# Substitutions in a minibinder against hypoxanthine phosphoribosyltransferase

The target is hypoxanthine phosphoribosyltransferase from Bacteroidota.

Target sequence: MNTKTDREIIQVGDLKFIKYIEATVLEDKVQEIADTIREDYHEKYPMFLVVMNGAFIYAADLIRKLDFPCELNFVRIKSYHGIESTGKIDIYMPPNIELKDRHIILVEDIIDTGNTMAAFLPELQKHNPASVRLSSILVKPDAHKHNIITHYPGFIIPNKFVVGYGLDYNGMGRNLKDLYQLYDSKNGDRH

Starting minibinder sequence: MTEKEIDKIVIKFYKKIKKIIKKKGIKNITEDKVRFLLYRLIYKNPKLSQNFSKIAEKIIKKFQ

The predicted pose of the binder on its target:
Amino acid sequence: MNTKTDREIIQVGDLKFIKYIEATVLEDKVQEIADTIREDYHEKYPMFLVVMNGAFIYAADLIRKLDFPCELNFVRIKSYHGIESTGKIDIYMPPNIELKDRHIILVEDIIDTGNTMAAFLPELQKHNPASVRLSSILVKPDAHKHNIITHYPGFIIPNKFVVGYGLDYNGMGRNLKDLYQLYDSKNGDRH
Amino acid sequence: MTEKEIDKIVIKFYKKIKKIIKKKGIKNITEDKVRFLLYRLIYKNPKLSQNFSKIAEKIIKKFQ
Repeated sequence: MNTKTDREIIQVGDLKFIKYIEATVLEDKVQEIADTIREDYHEKYPMFLVVMNGAFIYAADLIRKLDFPCELNFVRIKSYHGIESTGKIDIYMPPNIELKDRHIILVEDIIDTGNTMAAFLPELQKHNPASVRLSSILVKPDAHKHNIITHYPGFIIPNKFVVGYGLDYNGMGRNLKDLYQLYDSKNGDRH
Repeated sequence: MTEKEIDKIVIKFYKKIKKIIKKKGIKNITEDKVRFLLYRLIYKNPKLSQNFSKIAEKIIKKFQ
């Protein structure tokens, strides 16, 4: 059994992190999500629309577990001074992407406030897709500010700062195979 | 939210989750399952969602 005293502590940049969710547990969860998506989409030729950069590893693991026809495209969503300050976003998708009448599954690494999805979903709907659902390996409901459901969530976690499996701290840690949470040695916990 | 308000919400959603578990025949109640079911019940209410961890932890204790 992995206890708080047995868990690996690592350095990422100037901060210390402790192992939170192991890669084998992540793989099992991704398989569960894949099975659920298969039930809903195996005859619908869905398009996975992956939000860069953090979701790329989750998306790769997910798509490789699917045994039915599907497409994958990437989107980059950029905001000026944060979505909260302006409410404006820039959306970068492949030219010639065809979204009309498509069954779209958005793929994220984490949904915390939901600000990005609250801003992006109306713009996506302007393309008249047949359907839009959201998958995210992590969800932080304590941080939510919007009525946005993650239809295919992985782990529903407390407000923890996490790196690994595509999530970064100042560009570092995306390549870690496990998820790690911020470590604060003062309390033996993290923020 | 006050501690009294949270305790009322915990009782309410504990009962709802118990009904769902019974209806679906779920035998192994895990922390992940409780968190998932609670999420489905409260995500539309930001005030409740912002207290998610407090509510979830108290519900999980009731199943232990």

All structures and binding effects described here are computed predictions rather than measurements.

## Helices 2 and 3 against the target's loops

Trial 1 makes Asp32Asn and Ser53Gly in the starting design, the first parent sequence, and the pair is predicted to weaken binding. On binder helix 2, position 32 trades a faint contact with target Phe155 for faint ones with Tyr20 and Ile21. On helix 3, Ser53 hydrogen-bonds to target Asp142 through both backbone and side chain, whereas glycine keeps only the backbone bond. Binder Phe52 also loses its backbone bond to Asp142. A looser hold on that aspartate is a plausible cause, though neither substitution is isolated.

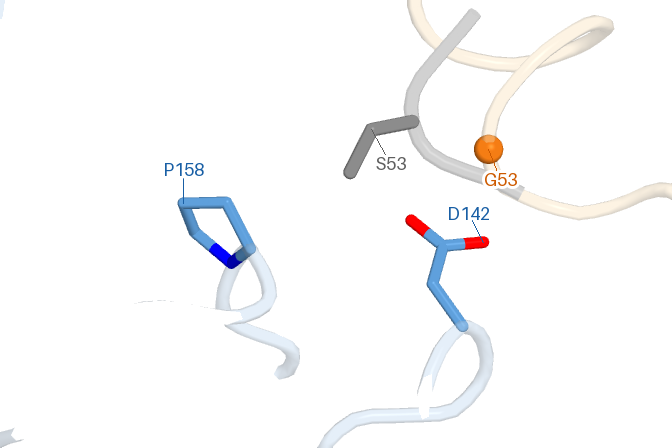
Ser53Gly is shown near target Asp142 and Pro158, with the old side chain in gray, the new residue in orange and target residues in blue. Only one of the repeated predictions is pictured each time, with dashes for its possible hydrogen bonds; the text follows the consensus of the predictions, so the two can differ.

Trial 2 combines Asp32Leu with Tyr39Gln, both on helix 2, and predicted binding weakens greatly. Leu32 gains packing against target Ile21 and Phe155. The parent's Tyr39 lies against target Val139, Pro141 and Ile156 and hydrogen-bonds to the backbone of Thr150. Glutamine keeps that bond and touches Pro153 and Ile156, but gives up Val139 and Pro141, and binder Phe52 again loses its bond to Asp142. This suggests that the hydrogen bond at position 39 cannot make up for a missing aromatic ring.

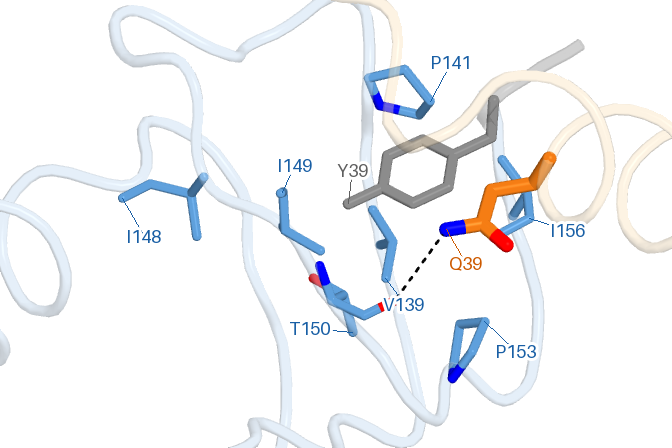
Tyr39Gln is shown among target Val139, Pro141, Thr150, Pro153 and Ile156.

In trial 3, Ser53Ala alone is predicted to weaken binding sharply. Alanine preserves the backbone bond to target Asp142 but has no hydroxyl for the side-chain bond. Since alanine generally suits a helix, the missing hydroxyl is the likeliest explanation. The contacts do not reveal why this variant fares worse than the glycine-containing pair in trial 1.

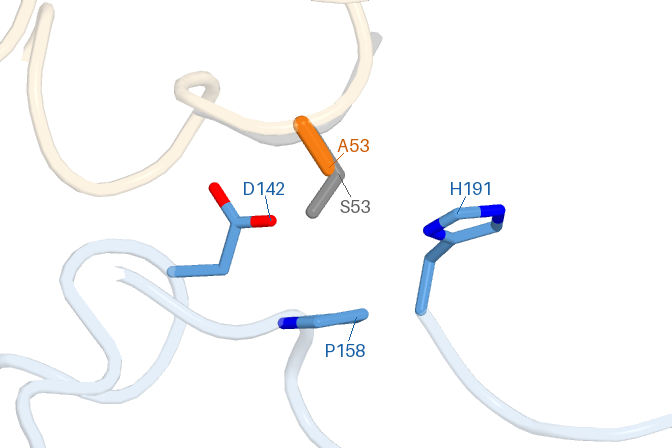
Ser53Ala appears with target Asp142, Pro158 and His191.

Trial 4 introduces Tyr39Asn, which is predicted to weaken binding greatly. Of the tyrosine's target partners, the short amide retains only Ile156, losing the packing against Val139 and Pro141 and the bond to Thr150. With no other substitution involved, the loss belongs to position 39, where asparagine probably offers too little reach and nonpolar surface.

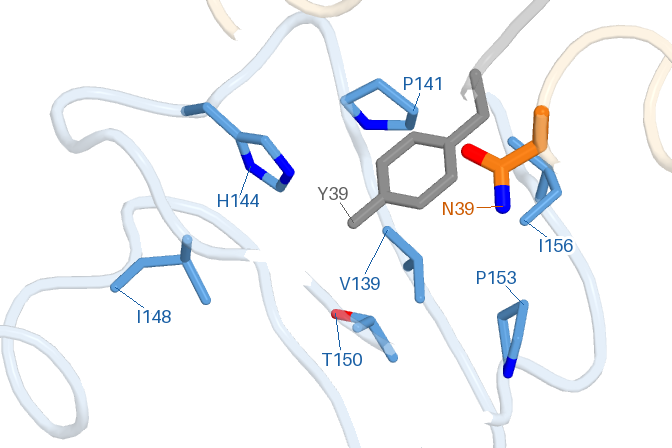
Tyr39Asn is drawn with target Val139, Pro141, Thr150 and Ile156.

## The binder's loop and the start of helix 3

Trial 5 pairs Lys44Tyr in the loop with Pro46Asn in helix 3, leaving predicted binding about the same. Position 44 only grazes target Asn147 with either side chain, while Asn46 sits more closely against it than proline does. Elsewhere, binder Asp32 gains a salt bridge to target Lys29 and packing against Phe155, and binder Tyr39 gains packing against Thr150. These added contacts bring no clear benefit, and the pair is not kept.

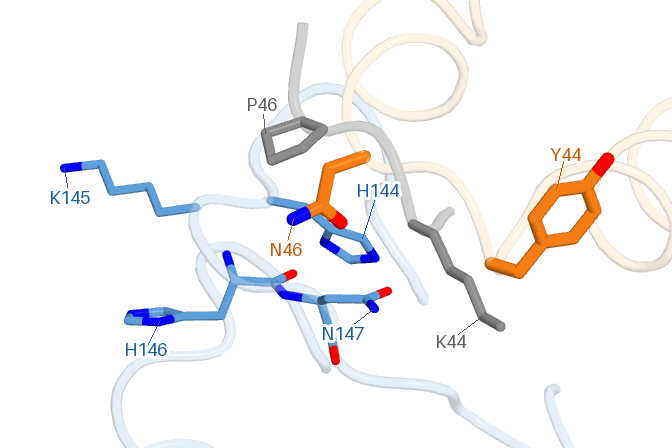
Pro46Asn and Lys44Tyr are shown beside target His144, Lys145, His146 and Asn147.

Gln50Arg, in trial 6, is predicted to leave binding essentially unchanged. Both side chains merely brush target Pro141, Asp142 and His144 from helix 3. Arginine could in principle pair with the aspartate, but no salt bridge appears in the model, and the parent sequence keeps its glutamine.

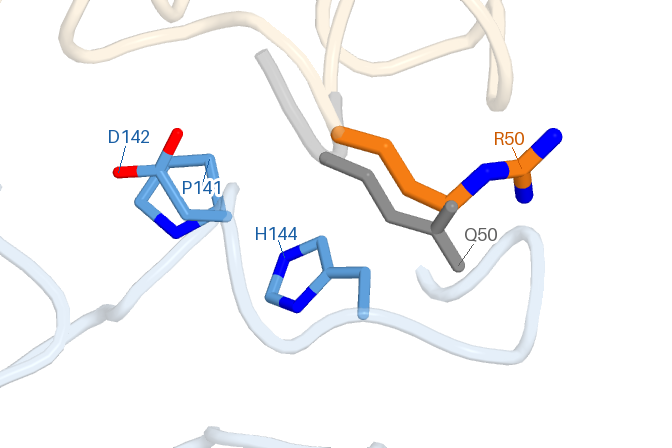
Gln50Arg appears near target Pro141, Asp142 and His144.

Trial 7 makes Gln50Met and Phe52His, which together are predicted to weaken binding. Methionine remains as loosely engaged as glutamine. Histidine reproduces the phenylalanine's packing against target Pro141 and Ile156 and its backbone bond to Asp142, and binder Asp32 gains a salt bridge to Lys29. The contacts therefore do not explain the decline. The starting design is still the parent sequence.

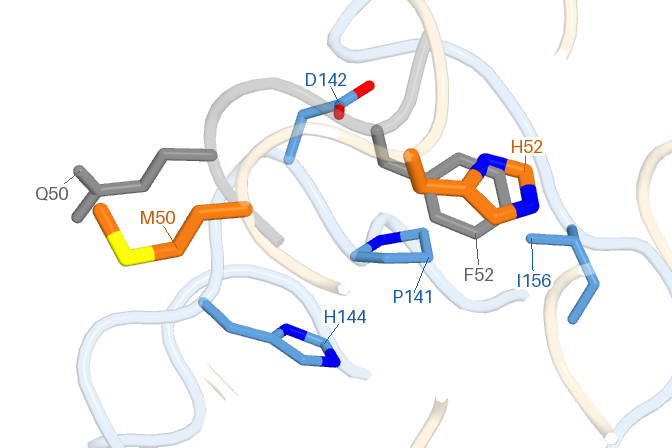
Phe52His and Gln50Met are drawn with target Pro141, Asp142, His144 and Ile156.

## Along the target stretch from Ile149 to Ile156

Trial 8 combines Phe36Leu and Ser49Leu, and the pair is predicted to strengthen binding. On helix 2, Leu36 keeps the phenylalanine's contact with target Pro153 and adds Ile156. On helix 3, position 49 exchanges a backbone-to-backbone hydrogen bond with target Asp142 for light contact with Pro141, Asp142 and His144. A branched aliphatic side chain may fit the nonpolar patch beside position 36 better, and leucine may stabilize helix 3, but their contributions cannot be separated. Both enter the parent sequence.

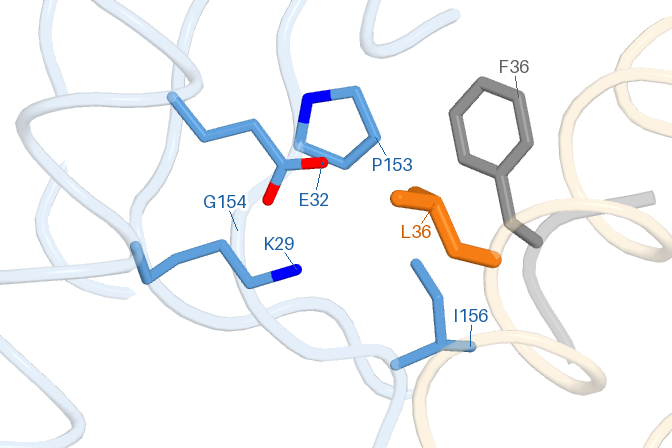
Phe36Leu is shown with target Pro153, Gly154 and Ile156.

In trial 9, the loop substitution Tyr43Arg is predicted to strengthen binding. Arginine rests against target Ile149 as tyrosine does, and adds hydrogen bonds to the backbone of Thr150 and His151. Its aliphatic stem can cover a nonpolar neighbor while its guanidinium group donates to backbone carbonyls. That combination apparently outweighs a lost contact between binder Arg35 and target Pro158. Arg43 is carried forward.

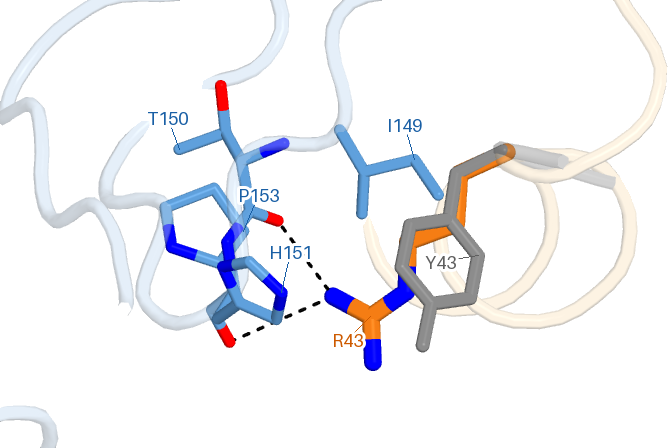
Tyr43Arg appears alongside target Ile149, Thr150, His151 and Pro153.

## Around target Pro141

Trial 10 makes Tyr39Met and Phe52Ala, and predicted binding weakens drastically. In the parent sequence, Tyr39 now touches target Val139, Pro141, Thr150, Pro153 and Ile156, sharing Pro141 and Ile156 with binder Phe52. The variant cannot be placed reliably on the target, so its contacts are unknown. Removing both rings plausibly dismantles a shared nonpolar cluster, although the cost of each substitution is unresolved.

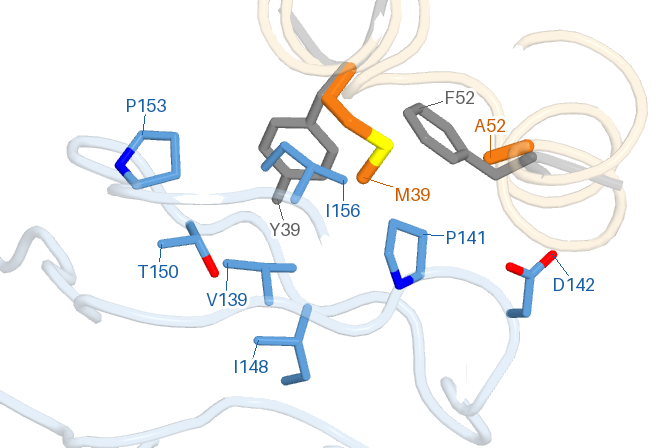
Tyr39Met and Phe52Ala are laid onto the parent's pose near target Val139, Pro141, Asp142, Thr150 and Ile156.

Tyr39Val alone, in trial 11, is predicted to weaken binding greatly. Again no trustworthy bound arrangement emerges. Valine is nonpolar, but it is short and lacks a hydroxyl to bond with the backbone of target Thr150. Taken with the glutamine and asparagine variants, this suggests that the site needs size, nonpolar surface and a polar tip together.

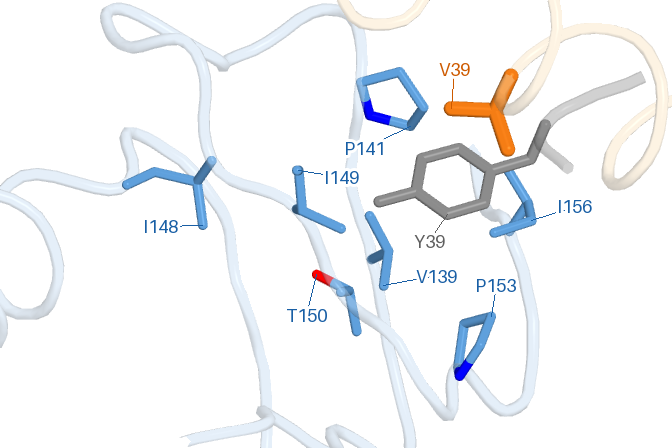
Tyr39Val is drawn with target Val139, Pro141, Thr150, Pro153 and Ile156.

Trial 12 introduces Leu49Asp, with a large predicted weakening of binding. The parent's Leu49 has by now settled against target Pro141, whereas the variant's position on the target is too uncertain to assign contacts. A carboxylate would be costly to bury against proline and might also repel nearby target Asp142. Leucine stays.

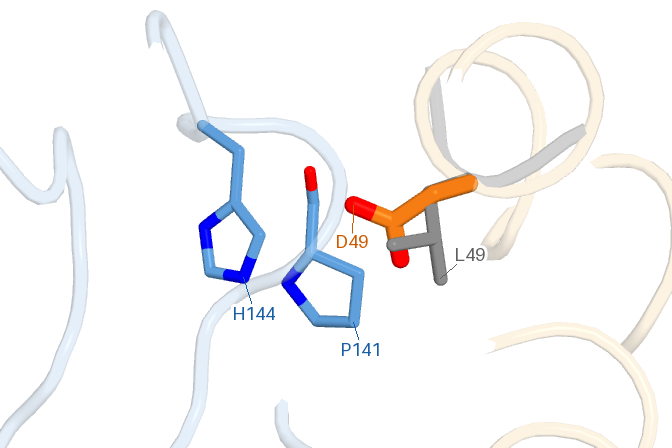
Leu49Asp is superimposed on the parent's pose beside target Pro141 and His144.

Trial 13 makes Phe52His on its own, and predicted binding holds about level. Histidine maintains the packing against target Pro141 and Ile156 and the backbone bond to Asp142, so another flat ring seems acceptable here. This might implicate Gln50Met in trial 7, but the parent sequence has changed since then, which limits the comparison. Phe52 is retained.

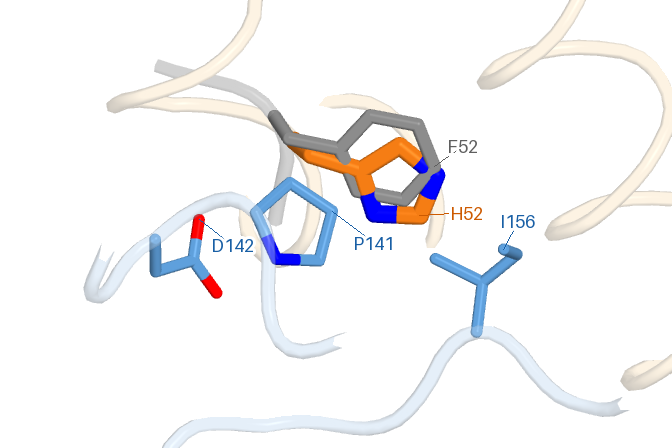
Phe52His is shown against target Pro141, Asp142 and Ile156.

## Beside the target loop from His144 to Asn147

In trial 14, Leu49Trp is predicted to make little difference to binding. The indole keeps contact with target Pro141 and extends to His144 and Asn147, while binder Arg35 regains target Pro158. The site appears to have room for a bulky, uncharged side chain without rewarding the extra surface. The parent sequence stays as it is.

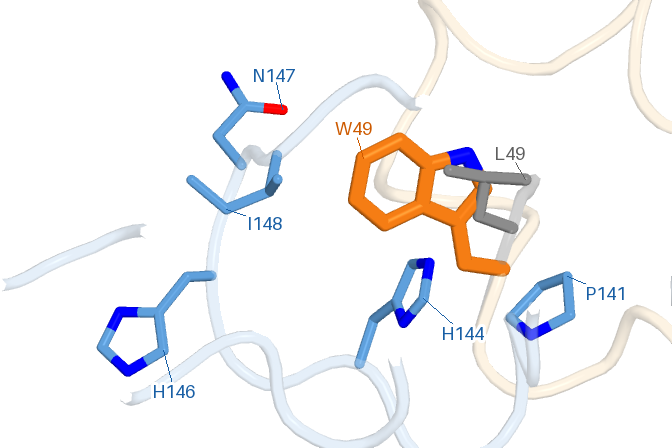
Leu49Trp appears with target Pro141, His144 and Asn147.

Trial 15 makes Pro46Leu near the start of helix 3, and it is predicted to strengthen binding. Proline leans on target Asn147, whereas leucine lies along His144, Lys145 and His146. Binder Gln50 also gains a hydrogen bond to the backbone of His144. Leucine's longer reach, perhaps helped by release of proline's backbone constraint, may seat the helix better against this loop. That reading fits trial 5, where Asn46 stays at Asn147 and the pair has no clear effect. Leu46 joins the parent sequence.

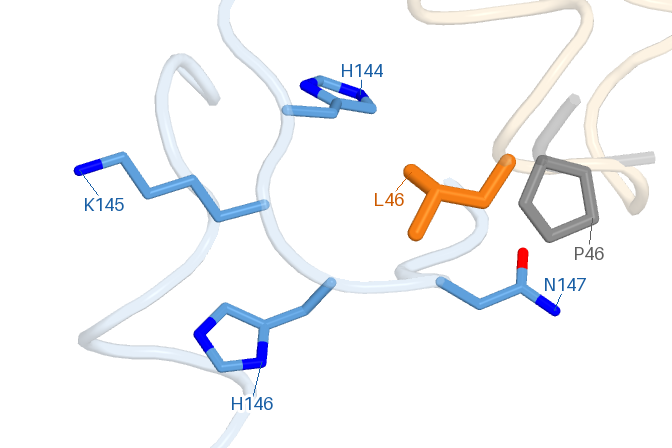
Pro46Leu is drawn beside target His144, Lys145, His146 and Asn147.

## Helix 2 over target Ile156

Trial 16 combines Arg35Trp with Tyr39Ser, and the pair is predicted to weaken binding severely. Trp35 keeps the arginine's packing against target Ile156 and Pro158 and adds Ile157, but loses the hydrogen bond to the Ile156 backbone. Ser39 retains only Ile156 from the tyrosine's broad footprint. Binder Leu36 also loses target Pro153, and binder Arg43 its bond to Thr150, although Leu49 gains a backbone bond to target Asp142. The other position 39 variants make the missing tyrosine the leading suspect, but Trp35 may contribute. Neither is kept.

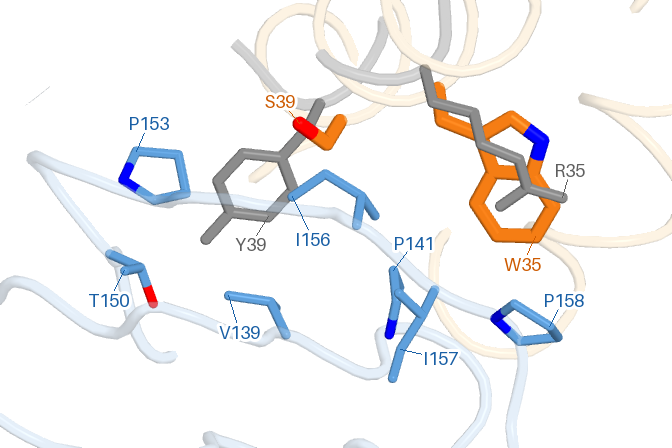
Tyr39Ser and Arg35Trp are shown with target Val139, Pro141, Thr150, Ile156, Ile157 and Pro158.

## The interface as a whole

The best design carries Phe36Leu, Tyr43Arg, Pro46Leu and Ser49Leu, and is predicted to bind far more strongly than the starting design, with a confidently modelled interface.

Final sequence: MTEKEIDKIVIKFYKKIKKIIKKKGIKNITEDKVRLLLYRLIRKNLKLLQNFSKIAEKIIKKFQ

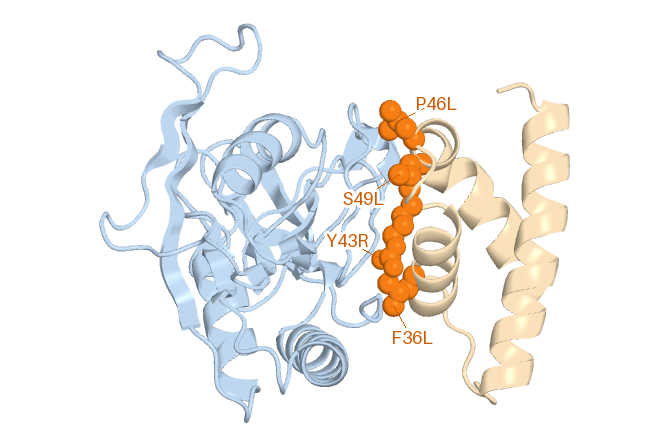
The final complex is shown with the target in pale blue, the binder in pale orange and the side chains that differ from the start as orange spheres.

The predictions favor a binder that covers the target's nonpolar loop residues Val139, Pro141, Pro153 and Ile156 while hydrogen-bonding to the nearby backbone. Binder Tyr39 does both, and every variant that replaces it is predicted to bind far more weakly. Around it, the favored arrangement has a flat ring at position 52, leucine at 36 and a sizeable nonpolar side chain at 49, though the gain from the two leucines is seen only jointly.

Toward the edges, the predictions favor the Ser53 hydroxyl for target Asp142, arginine at 43 for the backbone of target Thr150 and His151, and leucine at 46 against target His144 to His146. Binder Asp32 pairs with target Lys29 and binder Arg35 bonds to the Ile156 backbone, but neither is tested alone. The changes to avoid are shrinking Tyr39, removing the hydroxyl at 53 and placing aspartate at 49. Extra bulk at 49 or a positive charge at 50 brings no predicted gain.